Client: The target is bacterial very short patch repair endonuclease: MADIFSKEKRHEIMSRIRNKDTKIEIKVRNWLFHHGIRYRKNYEKVTGKPDIVITKYKIAIFVHGCFWHAHENCKLCRFPKTQVEFWKEKLERNKERDIRIIQDLTKDGWNVFVLWECQVENNFDETMNSLLENILKIKAEHEKT

The starting minibinder is: QSAIEVIYELAEQGNRAAQRLINFYMRTGDPELADLLDRAFFGNDPREAYEKLLKIAREFGDEEAIEVLRLFWEERQ

Computed backbone of the complex, before any changes:
């Protein structure tokens, strides 16, 4: 039974759990820290509010949940079984928005990386080593100027 | 305003815990789930509803929903 007078209160109560980082975000950030990468997390001043930002090299890293961001051909992106058309439209809209954000960041000179939930969970070492190699290449190119 | 409506609004705003609860709700398709969410988050005696939600999440194998429900229960205490 819902309280009829407390829409704002209901939002306040529900929002209390939004401050918890996911295990995969924490795992990614801890790995980068221990490998000598300095970053800012959840940087709101950059388009799309990337999960991890390295401002000096204009590197933006997104850690995407596979279902919510509609990861193509992914076992973790299970097809919804109820309200199929509603969720199909919502997931397509999320996908289109993600593409636009990446395009906008790229036009502004950002190096954009996406780490998918399935990659972090199933191929962590390979995923992070590849990311680090790319970060180091960008750093080396930046230091030539 | 029901719990699921609030959860949906928070999910639209980028709240990842809310997004996981929406995923849980939509995958089960159980009409009782909306009522259980309302009782668990806003009710006077939430323990029974929380335990039922957790049982459903376990039977469905939804580890992300289990974690979100557990964290919310801790915050409510």
């Amino acid at each position: 039974m819902a309280d009829i007078f407390s829409k704002e209160k209901r939002h306040e109560i529900m929002s209390r759990i939004r401050n918890k980082d996911t295990k995969i975000e924490i795992k990614v950030r801890n790995w980068l820290f221990h490998h000598g990468i300095r970053y800012r997390k959840n940087y709101e001043k950059v388009t799309g509010k990337p999960d991890i930002v390295i401002t000096k090299y204009k590197i933006a890293i997104f850690v995407h949940g596979c279902f919510w961001h509609a990861h193509e051909n992914c076992k973790l992106c299970r097809f919804p079984k109820t309200q199929v058309e509603f969720w199909k439209e919502k997931l397509e809209r999320n996908k289109e928005r993600d593409i636009r954000i990446i395009q906008d960041l790229t036009k502004d000179g950002w190096n954009v990386f996406v780490l998918w939930e399935c990659q972090v969970e199933n191929n962590f070492d390979e995923t992070m080593n590849s990311l680090l190699e790319n970060i180091l290449k960008i750093k080396a190119e930046h230091e030539k100027t | 305003q029901s719990a699921i409506e609030v959860i949906y609004e928070l999910a639209e705003q980028g709240n990842r815990a809310a997004q996981r609860l929406i995923n849980f709700y939509m995958r089960t398709g159980d009409p009782e789930l909306a009522d259980l969410l309302d009782r668990a988050f806003f009710g006077n005696d939430p323990r029974e509803a929380y335990e039922k939600l957790l049982k459903i999440a376990r039977e469905f194998g939804d580890e992300e929903a289990i974690e979100v429900l557990r964290l919310f229960w801790e915050e409510r205490q």

Consultant: Every structure and binding outcome here is a computational prediction, not a measurement.

Client: The first step swaps binder Arg16 to Lys, Ala17 to Asn and Phe42 to Ile. What happens?

Consultant: The predicted effect is positive, and this becomes the template. In helix 2, Lys16 keeps arginine's salt bridge to target Glu25 and adds one to Asp51. Asn17 trades packing on target Ile17 for hydrogen bonds to the backbone of Arg18 and Lys20. In helix 3, Ile42 still meets target Ile13, but trades Arg10 and Met14 for Lys9. The polar additions may help, though no swap is isolated.

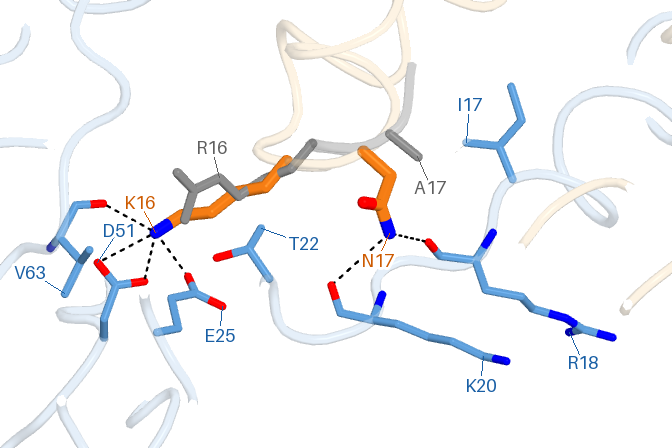
Arg16 to Lys and Ala17 to Asn near target Arg18, Lys20, Glu25 and Asp51, with old side chains gray, new ones orange and target residues blue. Dashes in these pictures mark polar contacts in a single prediction; a bond that most other predictions lack is treated as absent in the text.

Client: What about Glu12 to Leu with Glu75 to Val?

Consultant: That is expected to reduce affinity, and no reliable pose emerges. Glu12, in helix 1, only grazes the target, but Glu75, in helix 5, pairs with target Arg18 and Lys20. Valine cannot form those salt bridges, a plausible cost.

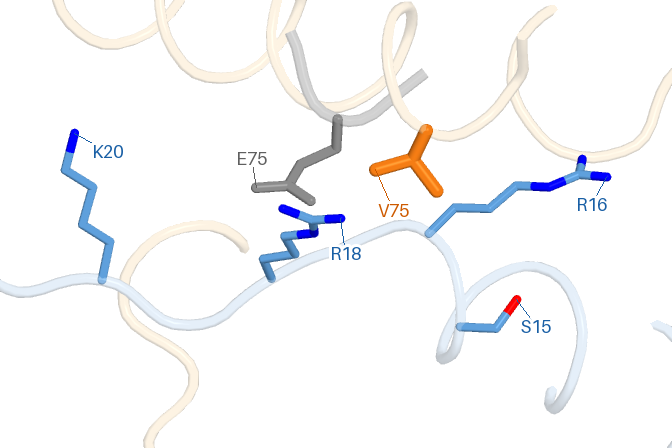
Glu75 to Val near target Arg18 and Lys20.

Client: And Lys16 to Arg, Ala18 to Tyr and Arg27 to Tyr, all in helix 2?

Consultant: They are predicted to diminish binding sharply, leaving the placement uncertain. The template's Lys16 bridges target Glu25 and Asp51, and its Arg27 lies against target Arg78. Ala18 just brushes target Ile17, so tyrosine may lack room there.

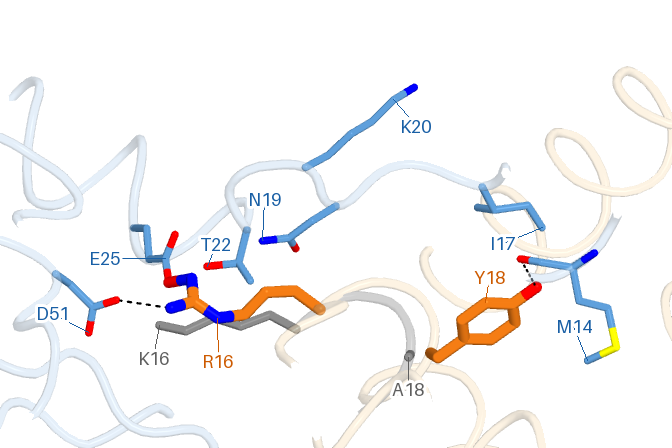
Lys16 to Arg and Ala18 to Tyr near target Ile17, Glu25 and Asp51.

Client: Suppose we swap Ile7 to Val, Gln19 to Ala and Ile42 to Leu?

Consultant: The predicted effect is negative, with no dependable pose. The original side chains, one each from helices 1, 2 and 3, rest on target Ile17, Trp68, and Lys9 with Ile13, respectively. Shortening or reshaping them may loosen the fit.

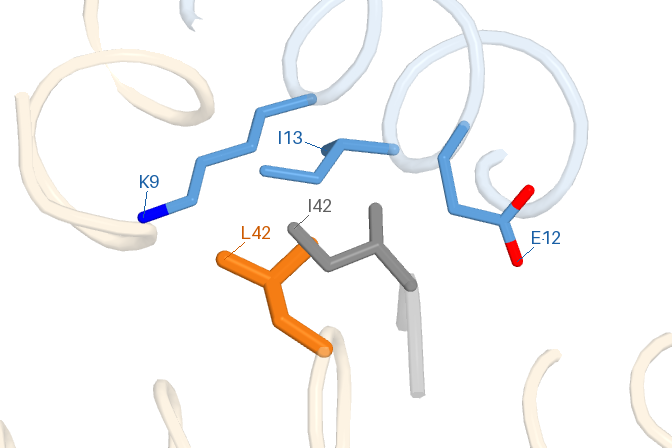
Ile42 to Leu near target Lys9 and Ile13.

Client: How do Arg27 to Phe and Arg76 to Val fare?

Consultant: They are predicted to boost binding, and both enter the template. Each removes a positive charge near a target arginine, probably easing repulsion. Phe27 still packs against target Arg78, which gains a salt bridge from binder Asp62. In helix 5, Arg76 sits near target Arg16, whereas valine makes no lasting contact.

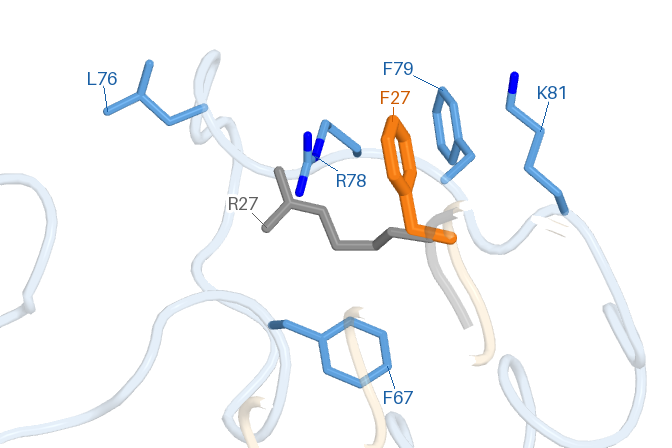
Arg27 to Phe near target Phe67, Arg78 and Lys81.

Client: What of Tyr8 to Phe with Asn15 to Gln?

Consultant: Predicted binding is essentially unchanged, so the template stays. In helix 1, Phe8 retains target Trp68, Trp87 and Lys90 but loses Phe86. In the following loop, Gln15 keeps asparagine's hydrogen bond to the target Ile17 backbone and adds one at Lys20. Gains and losses may cancel.

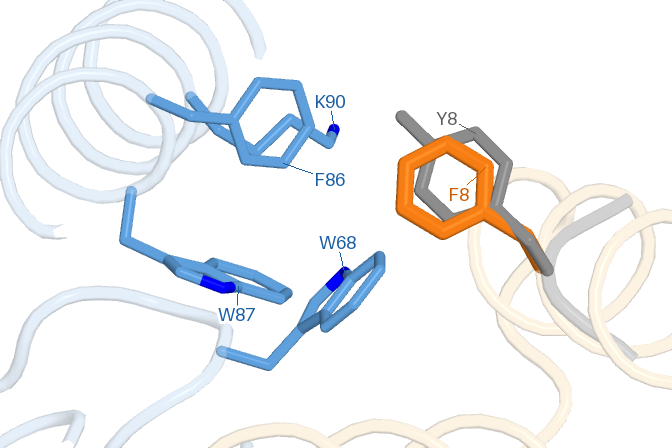
Tyr8 to Phe near target Trp68, Phe86, Trp87 and Lys90.

Client: And Val6 to Arg with Pro46 to Gln?

Consultant: Affinity is expected to fall. Arg6, in helix 1, touches target Met14 as valine does, but binder Leu10 loses its hold on that methionine. Gln46, in helix 4, gains only a glancing contact with target Ile13. A charged side chain may suit this hydrophobic patch poorly.

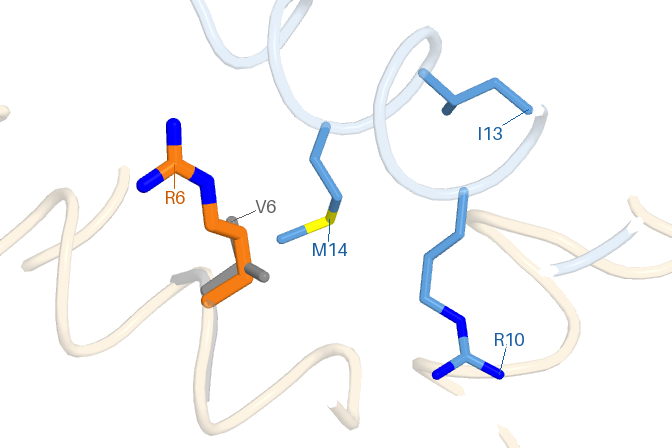
Val6 to Arg near target Arg10, Ile13 and Met14.

Client: What if we swap Glu9 to Asp, Ala40 to Glu and Asp62 to Asn?

Consultant: The predicted effect is strongly negative, and no trustworthy pose remains. Shortening Glu9 in helix 1 may break its salt bridge to target Arg10, while neutralizing the loop residue Asp62 removes the charge paired with target Arg78. Ala40, in helix 3, has no regular contact to lose.

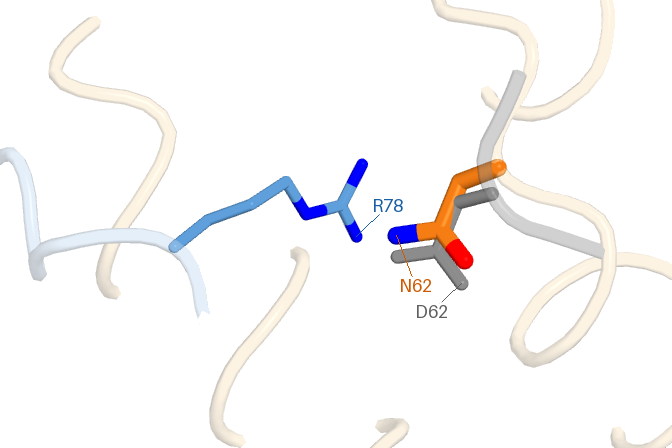
Asp62 to Asn, overlaid on the earlier pose, near target Arg78.

Client: How about Leu21 to Tyr, Phe41 to Tyr and Asp62 to Gln?

Consultant: These are expected to reduce affinity. The binder shifts: Tyr41, in helix 3, meets target Ile13 and Met14 instead of Ile17, which Tyr21 in helix 2 now skims. Gln62 loses the salt bridge to target Arg78, again suggesting that an acid is useful there.

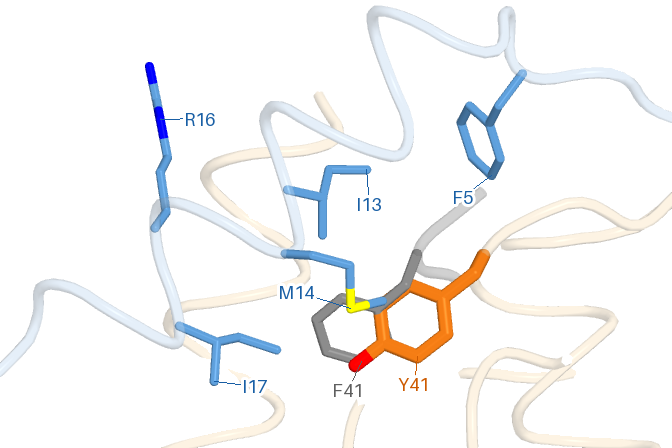
Phe41 to Tyr near target Ile13, Met14 and Ile17.

Client: And Ile42 to Pro with Phe60 to Trp?

Consultant: The pair is predicted to diminish binding greatly, with no convincing pose. Ile42 rests on target Ile13, and proline, lacking a backbone NH, may distort helix 3. Phe60, in helix 4, scarcely reaches target Arg78, so its contacts explain little.

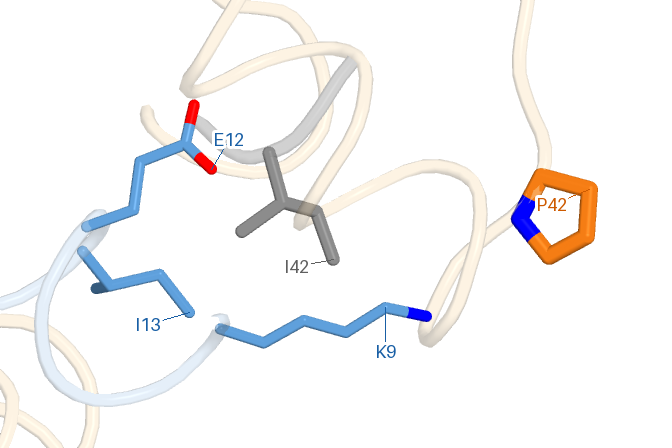
Ile42 to Pro, overlaid on the earlier pose, near target Lys9 and Ile13.

Client: What comes of Met26 to Tyr and Glu64 to Asn?

Consultant: They are expected to enhance affinity greatly, giving a new template. In helix 2, Tyr26 keeps methionine's packing on target Pro80 and Trp87 and its backbone hydrogen bonds to Lys81 and Thr82. It adds packing on Thr82 and Gln83, plus another hydrogen bond to Thr82. In helix 5, Asn64 replaces a like-charge encounter with target Glu117 by a hydrogen bond. Either swap could drive the gain.

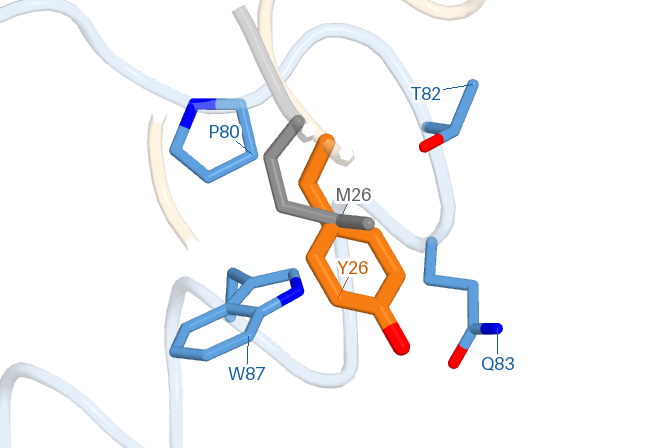
Met26 to Tyr near target Pro80, Thr82, Gln83 and Trp87.

Client: What about Lys16 to Trp with Asn23 to Tyr?

Consultant: Here the predicted effect is strongly negative. Trp16 touches a broad patch, including target Thr22, Ile24 and His64, but forfeits the Asp51 salt bridge and Val63 backbone hydrogen bond. Tyr23, in helix 2, still meets target Phe67 and Arg78 but loses the bond to Arg78's backbone. Bulk seems a poor substitute for these polar links.

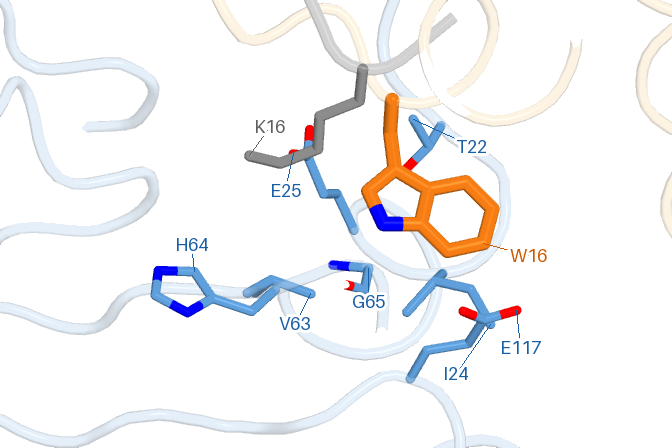
Lys16 to Trp near target Thr22, Ile24, Glu25, Val63 and His64.

Client: And Tyr8 to Phe, Tyr26 to Leu and Glu75 to Gln?

Consultant: Expected affinity drops steeply. Leu26 packs on target Phe67 and Trp87 but loses the hold on Pro80 through Gln83. Gln75 gives up the salt bridge to target Lys20 and leans on Arg18. Phe8 keeps its aromatic neighbors and appeared in a neutral step, so the other swaps are likelier causes.

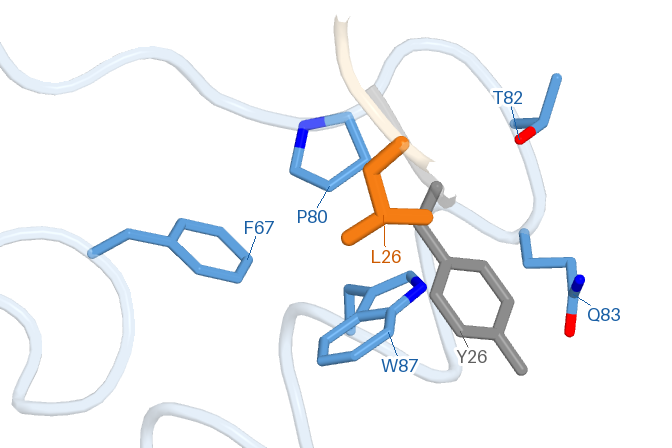
Tyr26 to Leu near target Phe67, Pro80, Thr82 and Trp87.

Client: Suppose we swap Phe27 to Met and Glu67 to Arg?

Consultant: That is predicted to diminish binding substantially. Met27 keeps target Arg78 but trades Lys81 for Phe79, and binder Tyr26 loses a backbone bond to Thr82. In helix 5, Arg67 gains a salt bridge to target Glu121 but abandons glutamate's packing and backbone hydrogen bond at Lys23. The new bridge apparently cannot compensate.

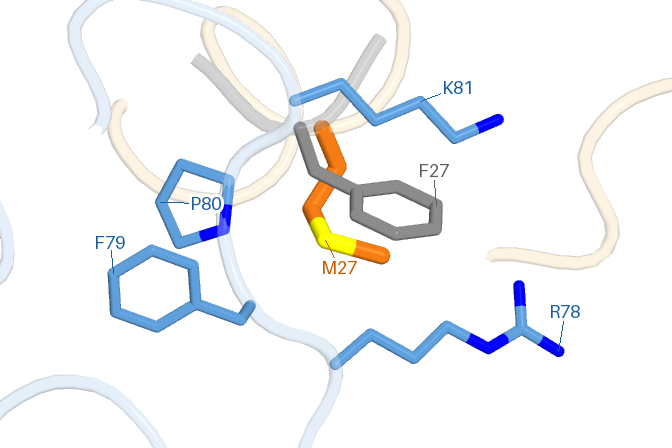
Phe27 to Met near target Arg78, Phe79 and Lys81.

Client: How do Glu12 to Pro and Asn23 to Thr fare?

Consultant: A large negative effect is predicted. Pro12 still touches target Trp68 but loses the Lys90 salt bridge and may strain helix 1. Thr23 keeps target Phe67 but drops the hydrogen bonds to Arg78, perhaps because it is too short.

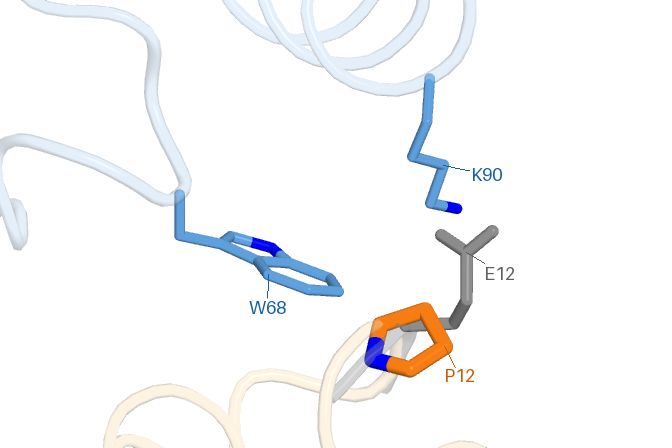
Glu12 to Pro near target Trp68 and Lys90.

Client: And Gln19 to Lys with Phe27 to Arg?

Consultant: They are expected to reduce affinity severely, leaving no credible pose. Gln19 lies on target Trp68, and Phe27 on target Arg78 and Lys81. Added positive charge may be repelled, though the starting design adopts a pose with Arg27, so that swap may not be the whole explanation.

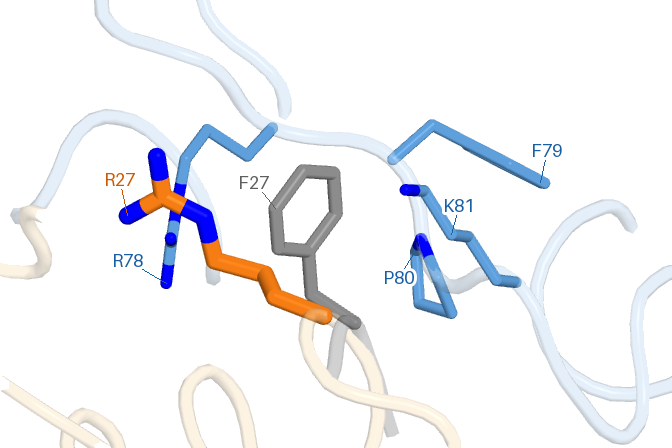
Phe27 to Arg, overlaid on the earlier pose, near target Arg78 and Lys81.

Client: Which design comes out best?

Consultant: The template carrying Lys16, Asn17, Tyr26, Phe27, Ile42, Asn64 and Val76. Its interface is confidently modelled, and it is predicted to bind far better than the start.

Its sequence is: QSAIEVIYELAEQGNKNAQRLINFYYFTGDPELADLLDRAFIGNDPREAYEKLLKIAREFGDENAIEVLRLFWEEVQ

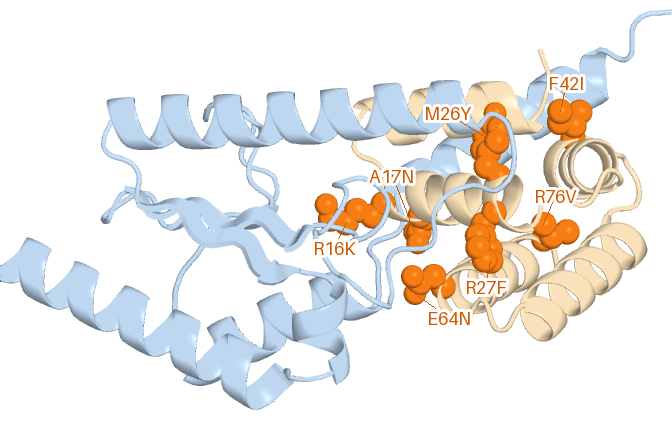
The final complex, with the target pale blue, the binder pale orange and side chains that differ from the start as orange spheres.

Client: What does this target want from a binder?

Consultant: The swaps come in groups, so individual preferences are inferences. The predictions favor a helix 2 with Lys16 reaching target Asp51 and Val63, Asn17 and Asn23 bonding to target backbone, and aromatic rings at 26 and 27 against the target's Arg78 to Gln83 loop. Around it, they favor a binder ring at 8 on target Phe86 and Trp87, and hydrophobic Leu10 and Phe41 on target Ile17.

They also favor binder acids at 12, 62 and 75, facing target Lys90, Arg78 and Lys20, along with Glu67 at target Lys23 and neutral Asn64 at target Glu117. They disfavor like charges across the interface, prolines within helices, and bulk that displaces hydrogen bonds or salt bridges.